# Mutating a minibinder against a spiralian HEAT repeat protein

The starting design was a helical minibinder of 77 residues, set against a mostly helical patch of a HEAT repeat domain-containing protein from Spiralia. All structures and binding outcomes here were computational predictions, and none came from an assay.

Target sequence: MKLKRAQRREPSPENVRPSELPVRQALSLASQTEDIEVVLDLTRHPSPEVRQRALREMCPCRVKTDLSAFWQRVLEMKDDPEARVRQQVAHTLCDGAPNHMEHEVVEVLREFNRDADATVRRMVHKALVSYDRTGRWNVL

Starting binder: MRIFKALNDPEAFEREKKKLTKYIYKKIEEKDFSDEEVIDLFDGMLMMKRMSAMKEPSPKFKKRFEEKVEKALEILK

This is the structural model for those sequences.
């Protein structure tokens, strides 16, 4: 008797929000996903490693200016309690934030220039010096 | 390694990237890597995706790509 059925294909458990996955599964999902809604949910994961990975995987070549929900979420994450996440926020903004968001981006960079984390401060100091000289902040 | 030899051939690079990516995900499921090792494996895969998406990568980016992918390969040994 043959009982072979099509294997269930599931990158993550059904009906579990990405932000509720165990860390290793959430990291793997962040690495594999092409779905912006999955990325946005992963930015709300309790693990800072997952929140950082979710942003890190969205390189400038994959994020277009018409993804306003993504850039709004990145700006909201400026207040993340974990320095590694704020470091990634700074990097993401400096790497690809759209020019029409100049005011919002520069405001965040100026706040980060007074951040408690020395790495965040050093990253944005470089960007702010460039901005004051040339009008460009994308120097990280 | 074959991924590095394929840098000047987009079709070969894509094939090698897919093979290595599939192998890495399989090994993450099979082996008990440390959290640091898993993060480094994800970084290696990310660098391959970024290299694939770039038309003319800078020398600085190519060096970082090589460093990150080599680190991932060392973990897989």
């Amino acid at each position: 008797m043959k009982l072979k059925r099509a294997q269930r294909r599931e990158p993550s458990p059904e009906n579990v929000r990405p932000s509720e996955l165990p860390v290793r599964q959430a990291l793997s999902l962040a690495s594999q996903t092409e779905d912006i809604e999955v990325v946005l949910d992963l930015t709300r994961h309790p693990s800072p490693e997952v929140r950082q990975r979710a942003l890190r995987e969205m390189c400038p070549c994959r994020v277009k200016t018409d993804l306003s929900a993504f850039w709004q979420r990145v700006l909201e994450m400026k207040d993340d309690p974990e320095a590694r996440v704020r470091q990634q926020v700074a990097h993401t903004l400096c790497d690809g934030a759209p020019n029409h968001m100049e005011h919002e981006v520069v405001e965040v960079l100026r706040e980060f220039n007074r951040d408690a984390d020395a790495t965040v401060r050093r990253m944005v100091h470089k960007a702010l010096v460039s901005y004051d000289r040339t009008g460009r902040w994308n120097v990280l | 390694m074959r991924i590095f030899k394929a840098l000047n051939d987009p079709e070969a690079f894509e094939r090698e990237k897919k093979k290595l990516t599939k192998y890495i995900y399989k090994k993450i499921e099979e082996k008990d890597f440390s959290d640091e090792e898993v993060i480094d494996l994800f970084d290696g895969m990310l660098m391959m995706k970024r290299m694939s998406a770039m038309k003319e990568p800078s020398p600085k980016f190519k060096k970082r790509f090589e460093e990150k992918v080599e680190k991932a390969l060392e973990i897989l040994k």

The binder's third helix supplied most of the interface. Its D35 formed a salt bridge with target R24, and its D43 did so with target R53 and R56. Binder V38 rested on target R24, F42 on target L27, S28 and S31, L46 on target R56 and E57, and A53 on target C61. Binder K49 paired with target E57, while Y25 reached from the second helix to target S31 and Q32.

Each step mutated the template, meaning the best design so far. Mutated positions always refer to the binder.

## Step 1: R to E at position 2, Y to K at position 25

With E2 and K25, the binder showed a large predicted regression from the template, and no reliable pose emerged. Binder R2 had made no lasting contact, whereas Y25 had hydrogen-bonded to target S31 and leaned on Q32. Losing the tyrosine seemed the likelier cause, though the pair could not prove it.

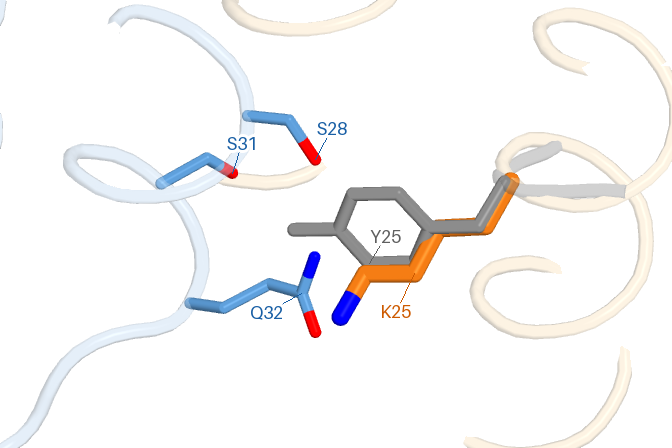
Y to K at position 25, overlaid on the earlier pose, with the old side chain gray, the new one orange and target S28, S31 and Q32 blue. Only one of the repeated predictions is pictured each time, with dashes for its possible hydrogen bonds; the discussion ignores those that don't recur across predictions.

## Step 2: D to H at position 35, I to W at position 39

The H35 and W39 variant suffered a large loss in predicted affinity and could not be placed with confidence. Histidine removed the negative charge that had paired with target R24. Tryptophan added bulk where isoleucine had only grazed target E49 and R53. Either could have been responsible.

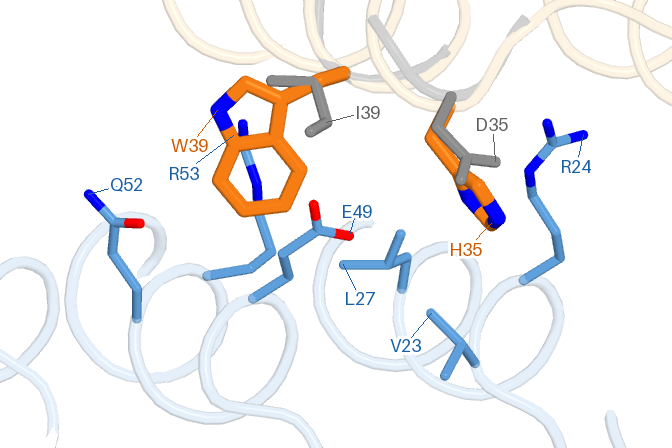
D to H at position 35 and I to W at position 39, overlaid on the earlier pose near target R24, E49 and R53.

## Step 3: F to Y at position 33, R to K at position 50

With Y33 and K50, recognition of the target was predicted to deteriorate. Binder residue 33 kept its backbone hydrogen bond to target R24, and K50 settled against target C59, which the arginine had only brushed. These contacts did not explain the decline.

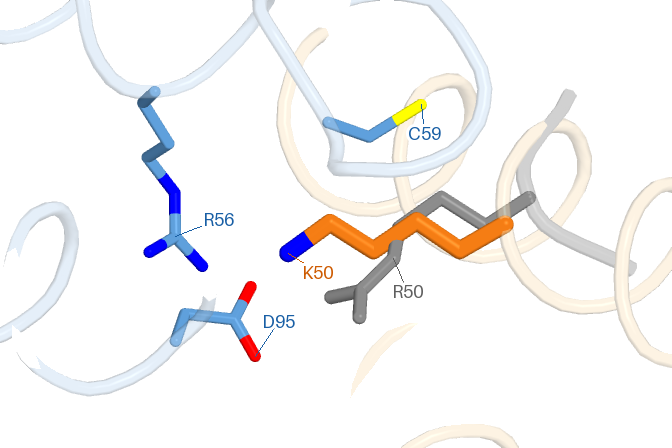
R to K at position 50, with target R56, C59 and D95.

## Step 4: S to Y at position 34, A to Y at position 53

The computed binding outlook for Y34 and Y53 was negative. Binder loop residue 34 still skimmed target R24, and binder residue 53 still lay against target C61. The larger rings may have fitted poorly, but the contacts showed no clear cause.

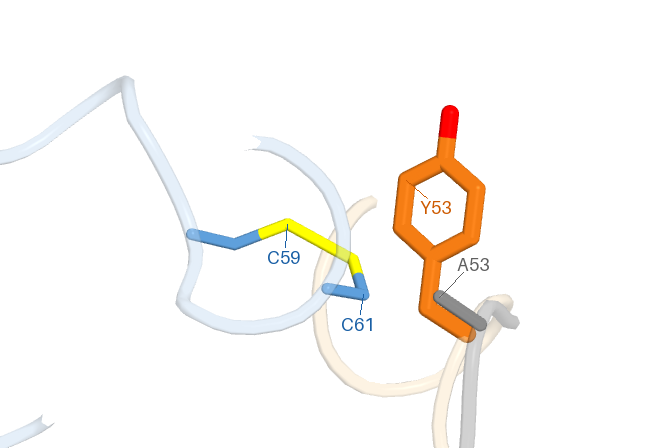
A to Y at position 53, with target C59 and C61.

## Step 5: F to L at position 42, L to S at position 46

Together, L42 and S46 were a predicted regression from the template. Binder L42 kept target L27 but traded S28 and S31 for R53. Binder S46 hydrogen-bonded to target E57, giving up leucine's packing against R56 and E57. A new salt bridge from binder D32 to target R24 apparently did not make up for the lost packing.

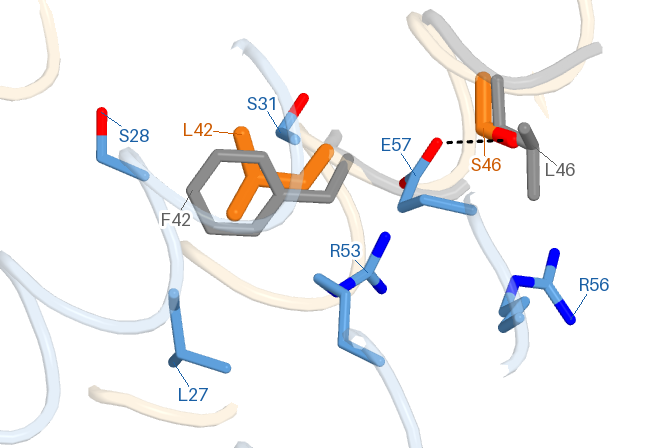
F to L at position 42 and L to S at position 46, with target L27, S28, S31, R53, R56 and E57.

## Step 6: V to D at position 38, L to Y at position 46

The D38 and Y46 variant lost heavily in modelled affinity, leaving no trustworthy pose. Binder V38 had packed against target R24, and L46 against target R56 and E57. An aspartate near arginine can look attractive, but burying a charge is costly unless the geometry suits a salt bridge. That cost, or the tyrosine's fit, might explain the result.

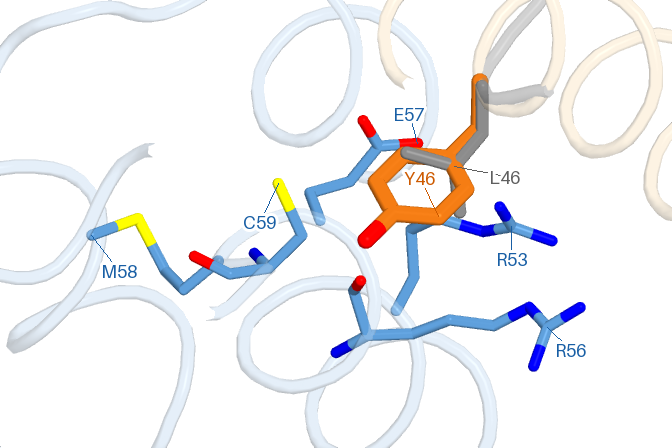
L to Y at position 46, overlaid on the earlier pose near target R53, R56 and E57.

## Step 7: Y to D at position 25, K to Q at position 49

With D25 and Q49, recognition was expected to deteriorate sharply, and the binder's placement became uncertain. Aspartate lacked the ring that had met target Q32. Glutamine lacked the charge of binder K49, which had bridged to target E57 while hydrogen-bonding to the backbone of target S31. Both mutations thus altered partners of S31, and their effects could not be separated.

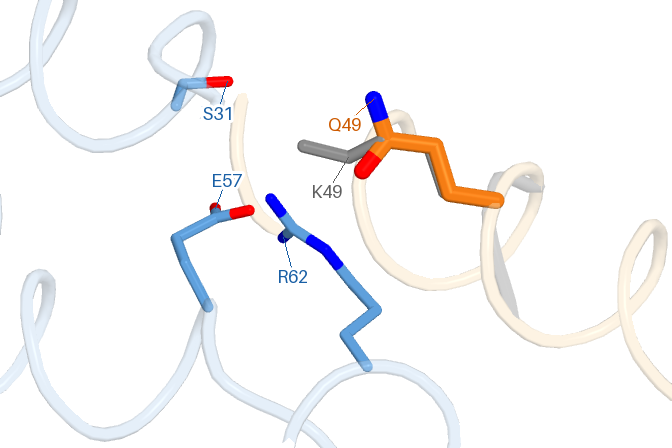
K to Q at position 49, overlaid on the earlier pose near target S31, E57 and R62.

## Step 8: F to Y at position 33, M to I at position 45

The predicted binding outlook for Y33 and I45 was positive, and the variant became the template. The contacts gave no reason: binder residue 33 kept its backbone bond to target R24, and binder residue 45 still only grazed target S31. Since Y33 had also appeared in the poorer variant of step 3, I45 may have mattered more, but it was never tried alone.

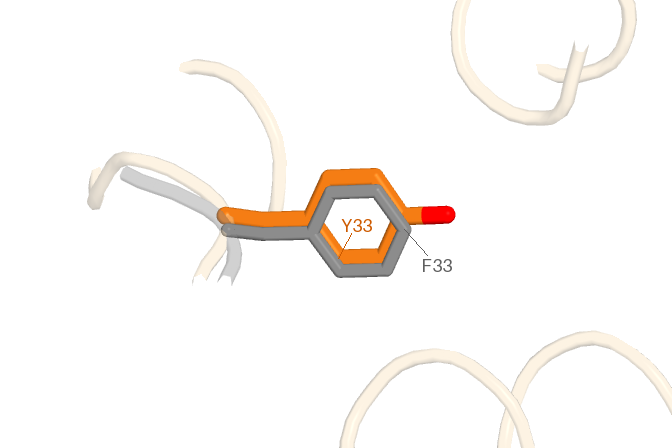
F to Y at position 33, with no target residue near enough to draw.

## Step 9: K to E at position 31, I to D at position 39

Adding E31 and D39 gave a predicted improvement on the template, and both were carried forward. Binder residue 31 had no stable contact before or after. Where isoleucine had hardly reached target R53, binder D39 formed a salt bridge and a backbone hydrogen bond, and binder F42 now leaned on that arginine too. An acid plausibly suited this basic patch, although both mutations made the binder more negative.

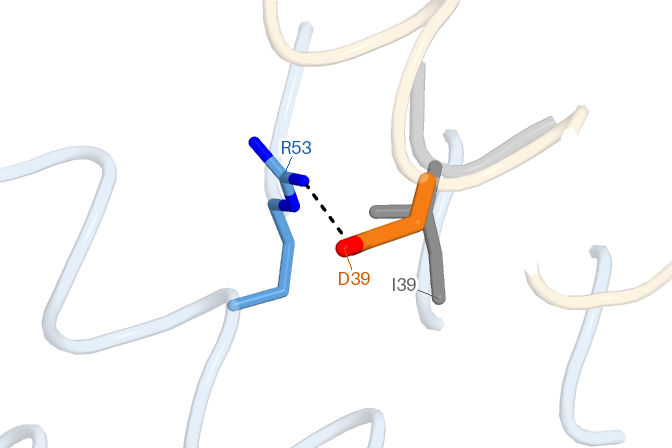
I to D at position 39, with target R53.

## Step 10: V to Q at position 38, A to W at position 53

The Q38 and W53 variant showed a large loss in computed affinity and had no dependable pose. A polar side chain replaced the valine against target R24, and a bulky ring replaced the alanine against target C61. This echoed steps 6 and 4, without showing which position mattered more.

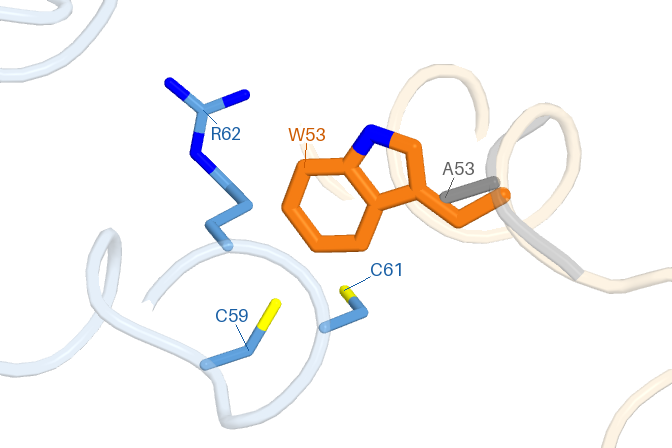
A to W at position 53, overlaid on the earlier pose near target C59, C61 and R62.

## Step 11: D to E at position 39, F to L at position 42

With E39 and L42, recognition was predicted to improve, and this became the template. Glutamate, one carbon longer than aspartate, kept the backbone bond to target R53, packed against target E49 and moved its salt bridge to target R84. Leucine held target L27 and S31 but released S28 and R53.

Elsewhere, binder I28 and E31 gained backbone hydrogen bonds to target R24, with I28 also packing there, while binder D35 lost its salt bridge. L42 had been part of a regression in step 5, so its effect may have depended on its neighbours, or been outweighed by them.

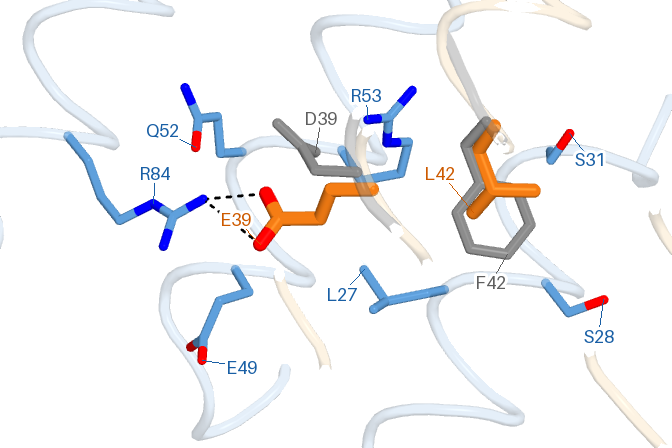
D to E at position 39 and F to L at position 42, with target L27, S31, E49, R53 and R84.

## Step 12: Y to I at position 25, L to V at position 46

The modelled binding outlook for I25 and V46 was strongly negative. Isoleucine still touched target Q32 but had no hydroxyl to offer S31. Valine lay against target S31 and E57, leaving R56. The whole binder shifted, and its I28 and E31 lost their backbone bonds to target R24. A restored salt bridge from binder D35 to that arginine and wider packing by binder L42 evidently fell short of compensating.

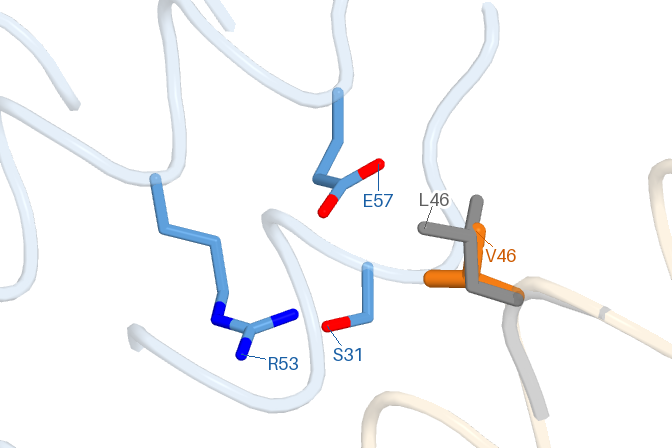
L to V at position 46, with the old binder overlaid on the new pose near target S31, R53 and E57.

## Step 13: E to D at position 31, K to I at position 68

D31 and I68 brought essentially no predicted change from the template, which was retained. Binder residue 31 bonded to target R24 through its backbone, so side-chain length presumably mattered little. Binder I68 removed a positive charge near target R56 without evident benefit, suggesting that any repulsion had been mild.

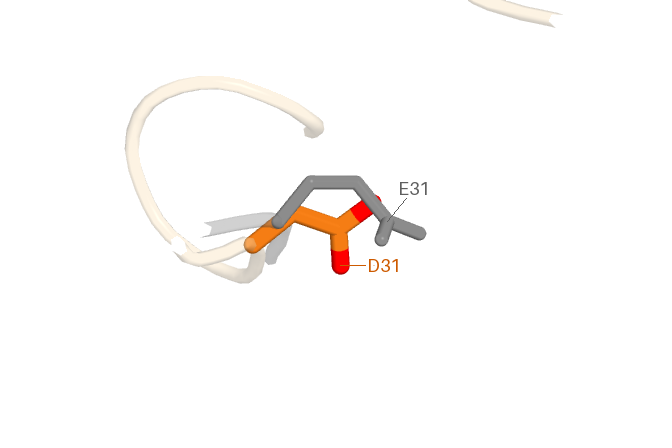
E to D at position 31, with no target residue near enough to draw.

## Step 14: L to W at position 46, A to L at position 53

The W46 and L53 variant had about the same predicted affinity and was not adopted. Tryptophan preserved the packing against target R56 and E57 and added a hydrogen bond to the R56 backbone. Binder D32 gained a salt bridge to target R24, but binder residue 53 lost contact with target C61. Gains and losses may have cancelled.

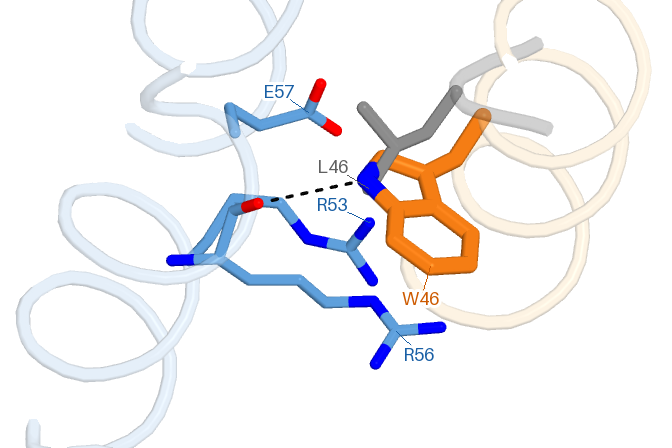
L to W at position 46, with target R53, R56 and E57.

## Step 15: D to A at position 35, L to R at position 46

With A35 and R46, recognition was expected to continue roughly unaltered, so the template stood. Alanine relieved a like-charge pairing with target E49, while arginine created one with target R56 yet still packed against it. Binder K49 lost its salt bridge to target E57, and binder Y33 its backbone bond to target R24. The relief at position 35 possibly offset these costs.

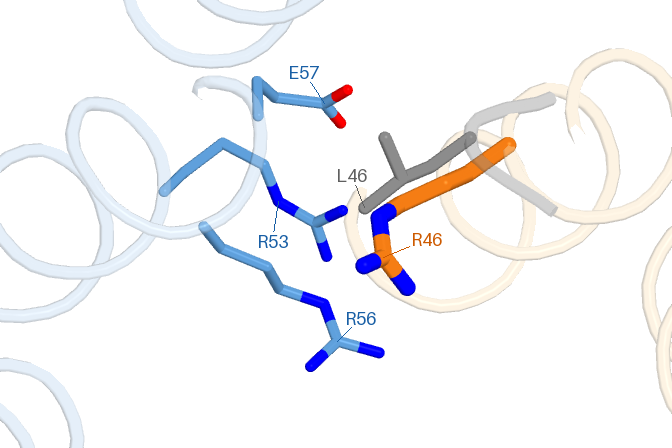
L to R at position 46, with target R53, R56 and E57.

## Step 16: E to N at position 39, K to H at position 49

The computed binding outlook for N39 and H49 was negative. Asparagine hydrogen-bonded to target E49 and R53 but lost the salt bridge to R84. Histidine merely brushed target C61, giving up lysine's links to S31 and E57. Neutral hydrogen bonds seemed a poor substitute for the charge pairs.

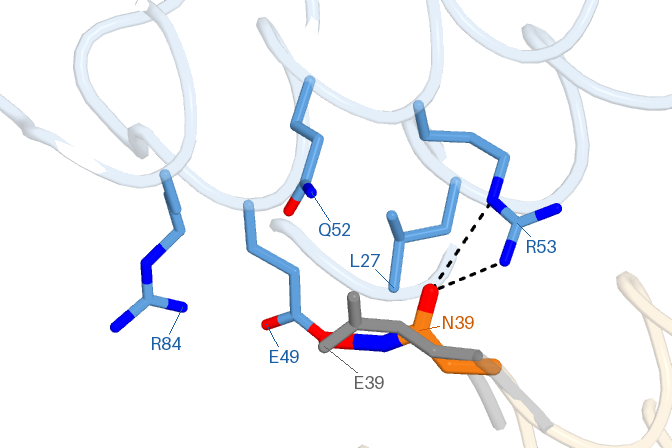
E to N at position 39, with target E49, R53 and R84.

## Step 17: L to S at position 42, R to M at position 50

S42 and M50 produced a large predicted regression from the template, with no convincing pose. Binder R50 had scarcely met target C59, whereas L42 had covered target L27 and S31. Replacing that hydrophobic contact with a small polar serine was the more probable cause.

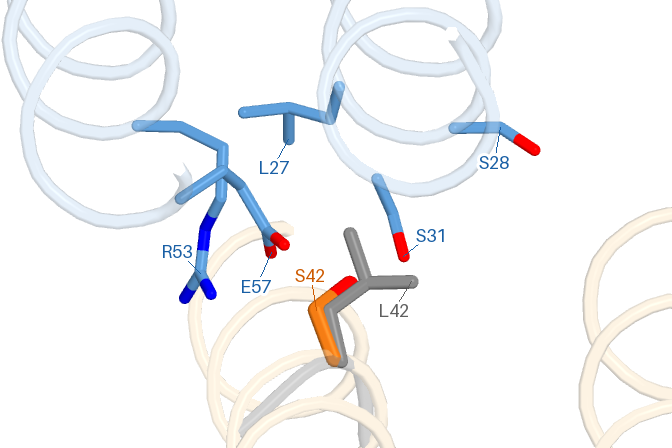
L to S at position 42, overlaid on the earlier pose near target L27, S28 and S31.

## The final design and what the target wanted

The best design was the template from step 11: MRIFKALNDPEAFEREKKKLTKYIYKKIEEEDYSDEEVEDLLDGILMMKRMSAMKEPSPKFKKRFEEKVEKALEILK

It carried K to E at position 31, F to Y at position 33, I to E at position 39, F to L at position 42 and M to I at position 45. Its predicted binding was far better than the starting design's, and its interface was modelled with confidence.

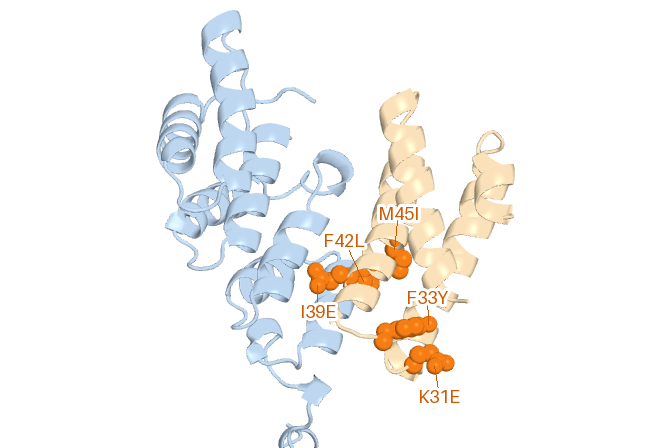
The final complex, with the target pale blue, the binder pale orange and side chains that differ from the start as orange spheres.

Because mutations came in pairs, preferences at single positions remained inferences. The predictions favored acids facing the target's arginines: binder E39 toward R84, and binder D43, never varied, toward R53 and R56. They also favored binder K49 opposite target E57, a tyrosine at position 25 against target S31 and Q32, and hydrophobic side chains at positions 38 and 42 over target L27. Position 46 appeared to need enough length to reach target R56, with leucine sufficient. Binder residues 28, 31 and 33 held target R24 mainly through their backbones, so local shape probably mattered more there than side-chain identity.

The predictions disfavored variants that replaced binder Y25, put polar residues at positions 38 or 42, shortened L46, removed the charge at position 49, or placed large aromatic rings at positions 39 or 53.